# Nanobody replacements at the surface of ABC transporter family protein 91

The starting design is a 120-residue nanobody (VHH) modelled against ABC transporter family protein 91. All structures and binding outcomes here come from computation, not measurement.

Target sequence: MLQVKQLQGGYGASKVLFGVDLDIATRQVVSLIGRNGMGKTTTVKTIMGMLATQGGSILLDGQPIEGHAPHRIAQLGIGLVPEGRRVFGSLSVEENLIATARNTRAGWHVGRVFDLFPRLKERRAQSARTLSGGEQQMLAVGRALLINPRLLILDEATEGLAPLIRQEIWNCLRRLKEEGQTILVIDKNLKEMATLVDRHHVLEKGRVVWQGSPAELAAQPELAQRYLGV

Starting design: QLQLVESGGGLVQPGGSLRLSCAASGFTFSNDPMAWVRQPHGKGLEYIATINIDGDLAYYSDSVKGRFTISRDNAKNTLYLQMNSLKPEDTAMYYCARLSLNFFSDDEYKGQGTQVTVSS

Predicted structure:
Amino acid sequence: MLQVKQLQGGYGASKVLFGVDLDIATRQVVSLIGRNGMGKTTTVKTIMGMLATQGGSILLDGQPIEGHAPHRIAQLGIGLVPEGRRVFGSLSVEENLIATARNTRAGWHVGRVFDLFPRLKERRAQSARTLSGGEQQMLAVGRALLINPRLLILDEATEGLAPLIRQEIWNCLRRLKEEGQTILVIDKNLKEMATLVDRHHVLEKGRVVWQGSPAELAAQPELAQRYLGV
Amino acid sequence: QLQLVESGGGLVQPGGSLRLSCAASGFTFSNDPMAWVRQPHGKGLEYIATINIDGDLAYYSDSVKGRFTISRDNAKNTLYLQMNSLKPEDTAMYYCARLSLNFFSDDEYKGQGTQVTVSS
Repeated sequence: MLQVKQLQGGYGASKVLFGVDLDIATRQVVSLIGRNGMGKTTTVKTIMGMLATQGGSILLDGQPIEGHAPHRIAQLGIGLVPEGRRVFGSLSVEENLIATARNTRAGWHVGRVFDLFPRLKERRAQSARTLSGGEQQMLAVGRALLINPRLLILDEATEGLAPLIRQEIWNCLRRLKEEGQTILVIDKNLKEMATLVDRHHVLEKGRVVWQGSPAELAAQPELAQRYLGV
Repeated sequence: QLQLVESGGGLVQPGGSLRLSCAASGFTFSNDPMAWVRQPHGKGLEYIATINIDGDLAYYSDSVKGRFTISRDNAKNTLYLQMNSLKPEDTAMYYCARLSLNFFSDDEYKGQGTQVTVSS
């Protein structure tokens, strides 16, 4: 699905990524974890075409995607749920979903999003501006699904949400995995990721320094202490 | 430079029909959802119809459902609103709106509008 090979990048003269390697297989759920400031967001922005590469390659099913603008990356089937609640505040819940929906029989459509988030269905006529932050994040996830992404990236999508709402988002991601969605998760909640993620990638100072299963990470608590501060 | 130019407004009797057009330029029209928004004099904005990028899924507010039809021609970069069975309550300034789907900002851009007046 996605192959990131020796990716280098940063902000002008300020280099942040020093050779990131990341592989995501179709139907796989993969994490990118690490302390703040180690290059997680910079990696996502570079994949999404928001930052130019300074070296290496990004392949989507074998085709180079570095150098495309963000809207072209989205058209290639990469969806992003960023930190924050990105909704059209002036539109209702249903309008937000219909605006982004594709008319497809084999993919995500508005009805499936309402099955995933019954809370949104109950509020479908309500203005998105008046939703709680957690409800806005559910709507943002639903909108990202409606482009029918080949790869869904979540960049700290539960940050700042109440614990019960975080749990609803995590349960949603588990259902997406069961349905075969390929996912990249950037988050700090190792407990929730242990039941979701197939493979962790630990990022330290712009490099992947370790990768393995959640069970392998749990068997080596010194790794979490050293690279994640837990 | 992004431009949305609405046309087709005017004075019409109750029960009449009008067709609004919106000519779009300065962006890739086929990449963005579009909407019609109206503002009755002295009142707030009301989103009345929304259409997806392919033009085959649409949403209507209850105030216009069954009477108005939104459509788009992506080859001509044009958005349309067919308004039937017009009522005095439909009197408003009508704006064409572009709903930008950007990973890092969702942006709503409106044109200058066209006036529709429904009066006997």

Numbering is sequential along each chain, with no antibody scheme.

The binder's CDR3 loop lays Leu99 and Leu101 against target Phe88, while its Phe103 and Phe104 cover a hydrophobic patch around target Met48, Met50 and Leu80. Binder Asp106 forms a salt bridge with target Arg143, and binder Glu108 hydrogen-bonds to target Ser90. CDR2 and its neighbours follow the target from Glu94 to Asn103, and CDR1 reaches target Gln75.

## Leu99 to Glu, Leu101 to Trp, Asp106 to Glu

Problem: What happens when CDR3 changes Leu99 to Glu, Leu101 to Trp and Asp106 to Glu?

Solution: Predicted affinity decreases sharply, and the starting sequence remains the working design. No reliable pose emerges. Putting charge and extra bulk where two leucines met target Phe88 may be responsible, but the effects cannot be separated.

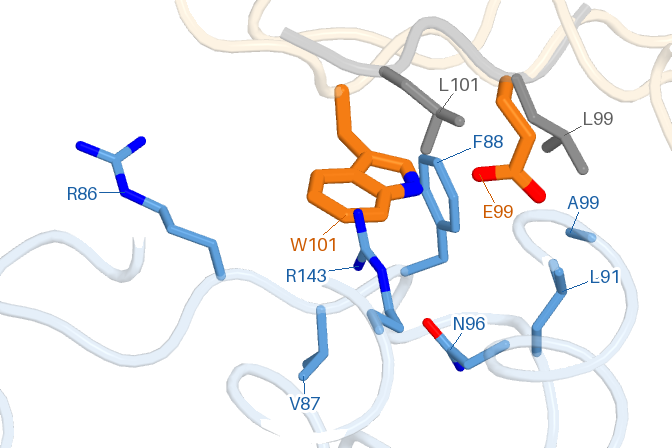
Leu101 to Trp and Leu99 to Glu are overlaid on the earlier pose near target Phe88 and Leu91, with old side chains gray, new ones orange and target residues blue. Dashes in these pictures mark polar contacts in a single prediction; only those that persist from model to model count as bonds in the text.

## Leu101 to Phe, Phe104 to Pro, Asp107 to Asn

Problem: How does the binder fare with Leu101 to Phe, Phe104 to Pro and Asp107 to Asn?

Solution: Computed binding is about unchanged, and the variant is not adopted. Binder residue 101 trades target Phe88 for Ile147. The proline meets target Arg86, Val87, Phe88 and Arg143, whereas the old phenylalanine lay on Met50 and Leu80. CDR2 loses some packing, so gains and losses may cancel.

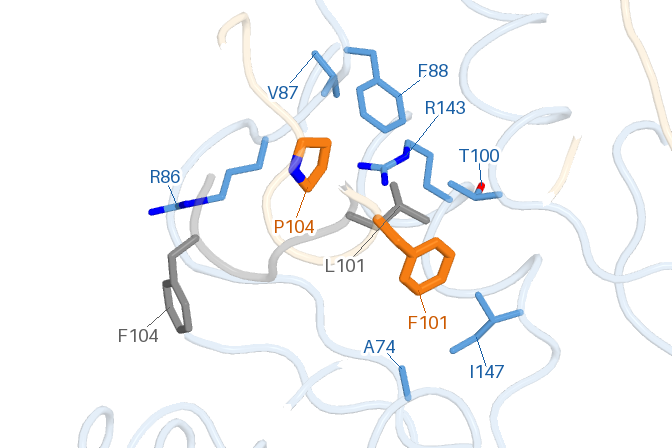
Phe104 to Pro and Leu101 to Phe appear near target Phe88 and Ile147, with the old binder overlaid on the new pose.

## Thr50 to Arg, Asn52 to Met, Asp54 to Asn

Problem: Around CDR2, what follows from Thr50 to Arg, Asn52 to Met and Asp54 to Asn?

Solution: This variant is a poorer predicted binder and is dropped. It cannot be placed with confidence. The original residues hydrogen-bond to target Glu95 and the Ala101 backbone and pair with target Arg102, so disrupting these polar links is a plausible cause.

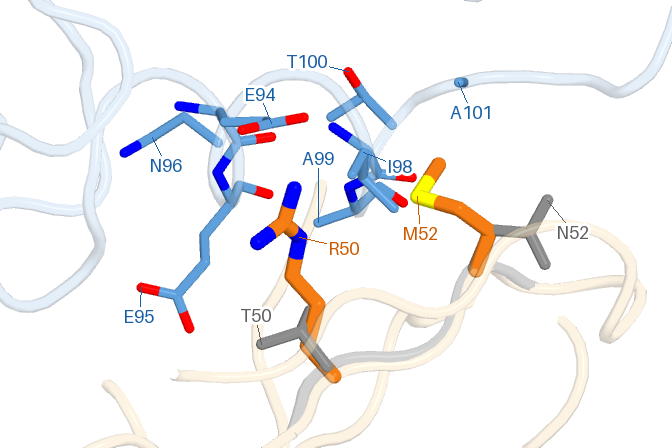
Thr50 to Arg and Asn52 to Met are overlaid on the earlier pose beside target Glu95 and Ala101.

## Asn31 to Gln, Phe103 to Tyr, Asp106 to Lys

Problem: What do the binder replacements Asn31 to Gln, Phe103 to Tyr and Asp106 to Lys do together?

Solution: Predicted affinity increases, and all three enter the working design. Binder Gln31 rests against target His71 and Gln75. The ring at binder position 103 keeps target Leu80, shifts toward Met50 and Pro82, and its backbone gains a hydrogen bond to target Arg86. Binder Lys106 finds no stable partner, so the former salt bridge to target Arg143 appears dispensable. No single replacement can be credited.

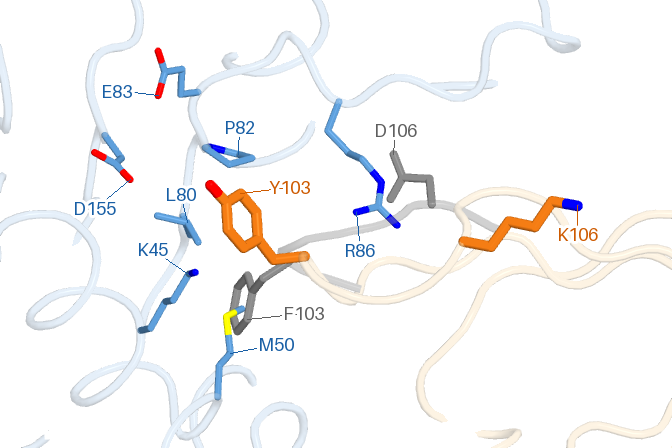
Phe103 to Tyr and Asp106 to Lys are shown with target Met50, Leu80, Pro82 and Arg86.

## Glu108 to Leu

Problem: Near the end of CDR3, what is the effect of Glu108 to Leu?

Solution: Computed binding goes down steeply, so glutamate stays. It hydrogen-bonds to target Ser90 and the backbone of Gly89 and Ser90. Leucine's side chain cannot do this, which probably explains why the variant lacks a dependable pose.

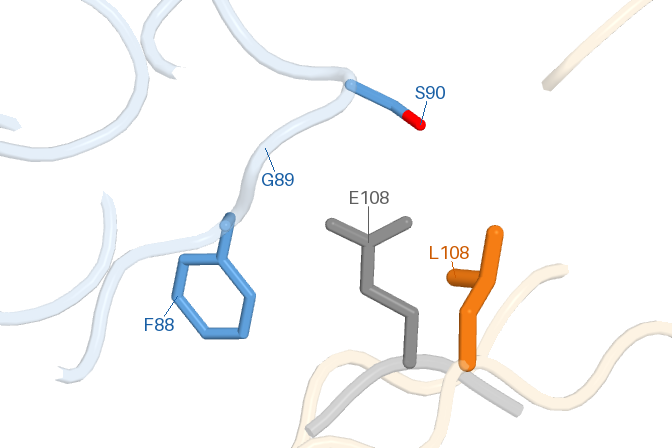
Glu108 to Leu is shown beside target Phe88, Gly89 and Ser90.

## Thr28 to Leu, Thr50 to Asn, Ser100 to Gln

Problem: How does the binder respond to Thr28 to Leu, Thr50 to Asn and Ser100 to Gln?

Solution: The combination is predicted to be very damaging and is discarded. In the working design, binder Thr28 touches target His71, binder Thr50 hydrogen-bonds to target Glu95, and binder Ser100 only grazes the surface. Without a trustworthy pose for the variant, the cause stays open.

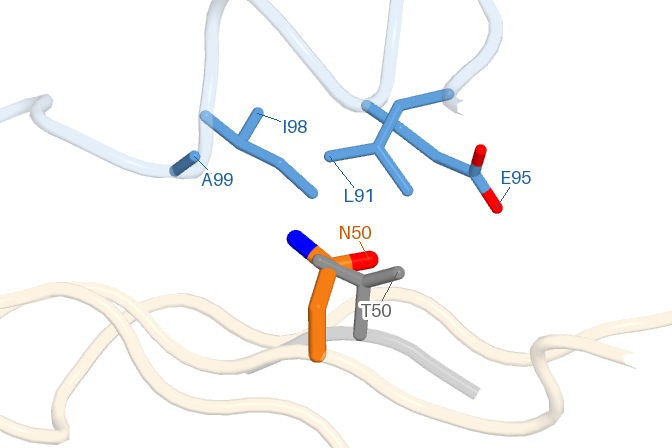
Thr50 to Asn is shown among target Leu91, Glu95, Ile98 and Ala99.

## Tyr103 to Phe

Problem: What comes of reverting binder Tyr103 to Phe?

Solution: The variant is inferior by the score, so tyrosine is kept. Phenylalanine retains target Leu80, Pro82 and the backbone hydrogen bond to Arg86, but loses Met50. The hydroxyl is the only chemical difference. It has no evident hydrogen-bond partner here, so it may help by positioning the ring.

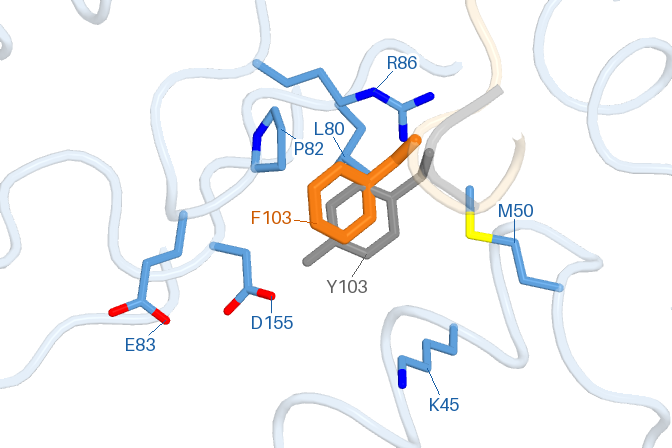
Tyr103 to Phe is shown with target Met50, Leu80, Pro82 and Arg86.

## Asn52 to Met, Ala58 to Val, Tyr103 to Ala

Problem: Where do Asn52 to Met, Ala58 to Val and Tyr103 to Ala leave the binder?

Solution: It becomes a much poorer predicted binder, and the working design stands. No convincing pose is found. Alanine removes the ring covering target Leu80, and methionine cannot reproduce asparagine's hydrogen bond to the target Ala101 backbone. Either loss could matter, while binder Ala58 has little contact to lose.

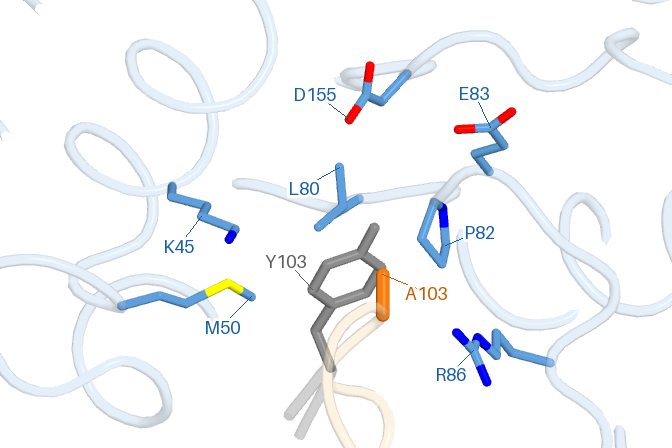
Tyr103 to Ala is shown near target Met50, Leu80 and Pro82.

## Tyr59 to His

Problem: Just beyond the CDR2 loop, what does Tyr59 to His do?

Solution: Computed binding goes up, and histidine is carried forward. It keeps tyrosine's packing against target Glu94, Glu95 and Ile98 and adds a hydrogen bond to Glu95. A compact polar ring seems to suit this acidic helix, although binder Thr50 loses contact with target Ala99.

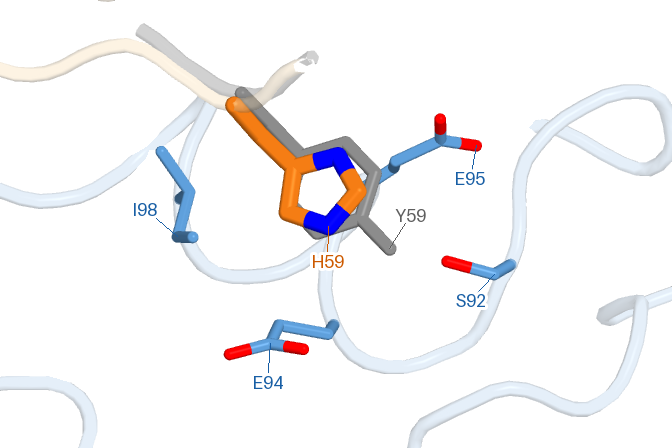
Tyr59 to His is shown against target Glu94, Glu95 and Ile98.

## Glu108 to Asp

Problem: What happens on shortening binder Glu108 to Asp?

Solution: Predicted affinity decreases greatly, and glutamate is retained. Aspartate still hydrogen-bonds to target Ser90 but no longer packs against it or Phe88. The pose shifts, and binder Tyr103 leaves target Leu80. Together with the leucine variant, this suggests that the position needs both reach and a polar tip.

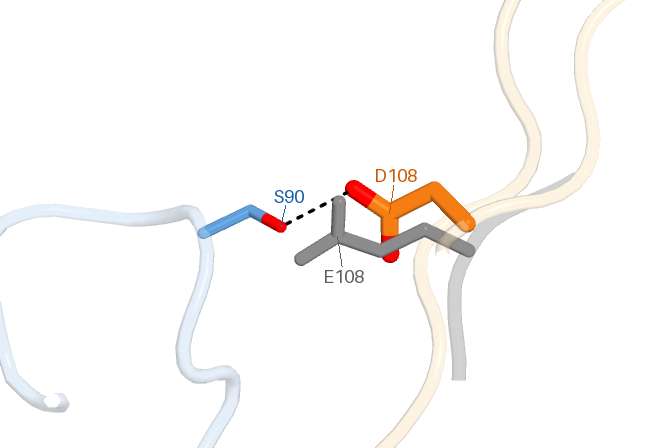
Glu108 to Asp appears beside target Ser90, with the old binder overlaid on the new pose.

## Leu101 to Tyr

Problem: How does Leu101 to Tyr play out in CDR3?

Solution: The replacement is predicted to be damaging and is not kept. Tyrosine touches target Thr100 but gives up Phe88. Nearby, binder Tyr103 loses target Pro82 and its backbone hydrogen bond to Arg86. The larger ring may unsettle the loop, despite some new contacts elsewhere.

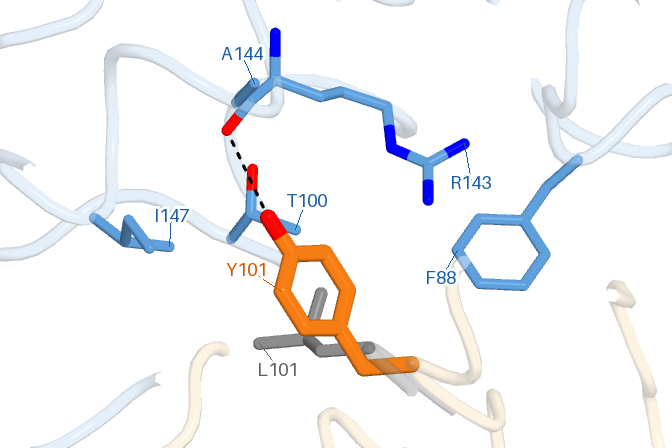
Leu101 to Tyr is shown with target Phe88, Thr100 and Arg143.

## Asp56 to His, Ser100 to Trp, Asp107 to Ile

Problem: What results from changing binder Asp56 to His, Ser100 to Trp and Asp107 to Ile?

Solution: By the score, the variant is far inferior, and it is set aside. Salt bridges vanish between binder residue 107 and target Arg86, and between binder Asp54 and target Arg102. The tryptophan merely brushes target Phe88. Lost charge pairing is a reasonable explanation, though no replacement is isolated.

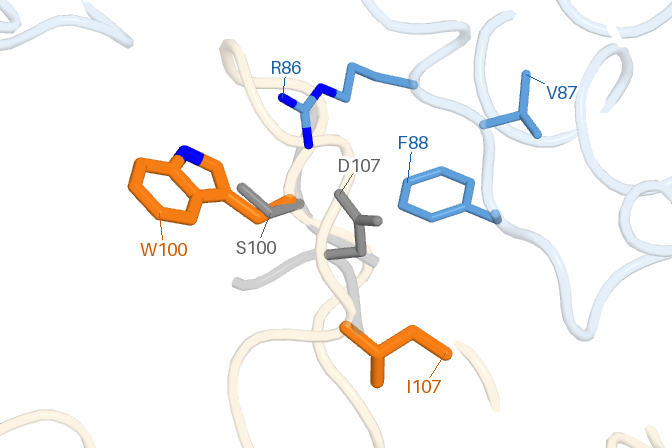
Asp107 to Ile and Ser100 to Trp are shown by target Arg86, Val87 and Phe88.

## Phe104 to Trp

Problem: What is the effect of enlarging binder Phe104 to Trp?

Solution: The variant is a better predicted binder and becomes the working design. Phenylalanine at this stage packs only against target Met50, whereas tryptophan also reaches Lys45, Met48 and Leu80. Its broader ring probably covers this largely nonpolar patch more fully.

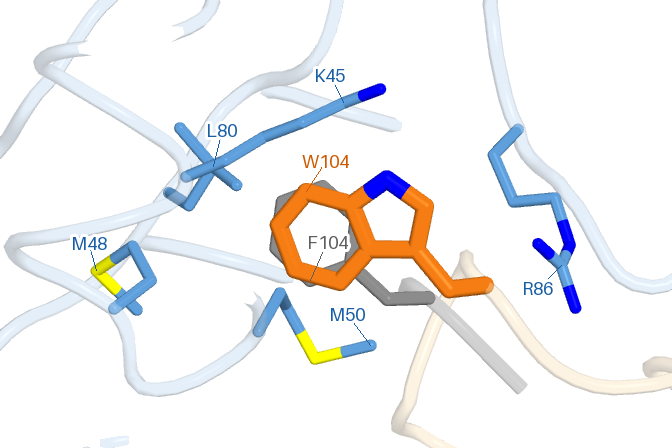
Phe104 to Trp is shown among target Lys45, Met48, Met50 and Leu80.

## Gln31 to Asn, Leu101 to Asn, Asn102 to Asp

Problem: How do Gln31 to Asn, Leu101 to Asn and Asn102 to Asp affect the binder?

Solution: The set is predicted to be advantageous and is adopted. Binder residue 31 moves its hydrogen bond from target Gln75 to His71. Binder Asn101 gives up leucine's packing on target Phe88, and binder Asp102 makes no lasting contact. These changes hardly explain the gain, which may be indirect: binder Tyr103 now meets target Met48 and Ala74 and hydrogen-bonds to the Ile78 backbone.

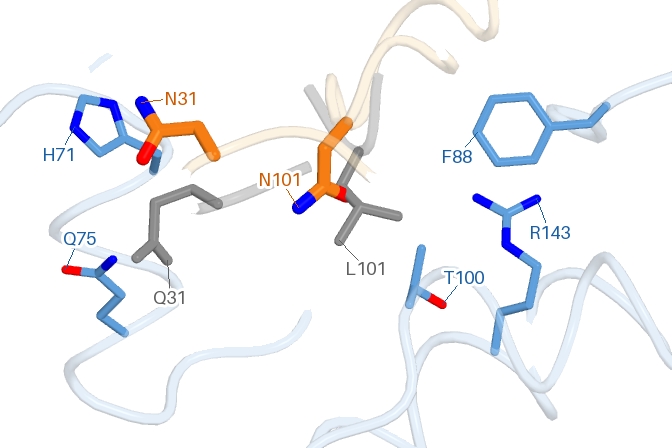
Gln31 to Asn and Leu101 to Asn are shown with target His71, Gln75, Phe88 and Thr100.

## The resulting design

This last variant is the best overall, with a confidently modelled interface and much higher predicted affinity than the start. It carries Tyr59 to His, Leu101 to Asn, Asn102 to Asp, Phe103 to Tyr, Phe104 to Trp and Asp106 to Lys.

Final sequence: QLQLVESGGGLVQPGGSLRLSCAASGFTFSNDPMAWVRQPHGKGLEYIATINIDGDLAHYSDSVKGRFTISRDNAKNTLYLQMNSLKPEDTAMYYCARLSNDYWSKDEYKGQGTQVTVSS

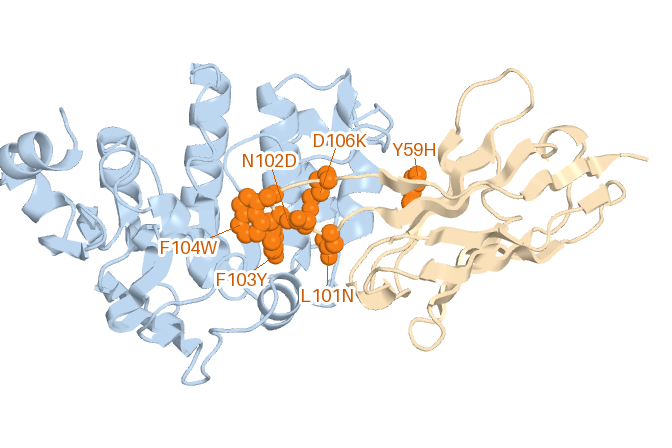
The final complex shows the target in pale blue and the binder in pale orange, with side chains that differ from the start as orange spheres.

## What this target wants from a binder

The predictions favor large aromatics, binder Tyr103 and Trp104, over the target patch of Met48, Met50 and Leu80. They also favor glutamate at binder position 108, reaching target Gly89 and Ser90, and histidine at binder position 59, against target Glu94, Glu95 and Ile98.

Supporting contacts persist, though none is tested alone. Binder Leu99 provides nonpolar packing on target Phe88 and Leu91, binder Asn52 hydrogen-bonds to the target Ala101 backbone, and binder Asp54 pairs with target Arg102. Binder position 101 need not be hydrophobic, nor position 106 acidic.

On the binder, the predictions disfavor shortening Glu108 or making it nonpolar, removing the Tyr103 hydroxyl, and placing tyrosine at position 101. With less certainty, because the replacements come in groups, they also argue against charging position 99 or disturbing Thr50, Asn52, Asp54 and their polar contacts.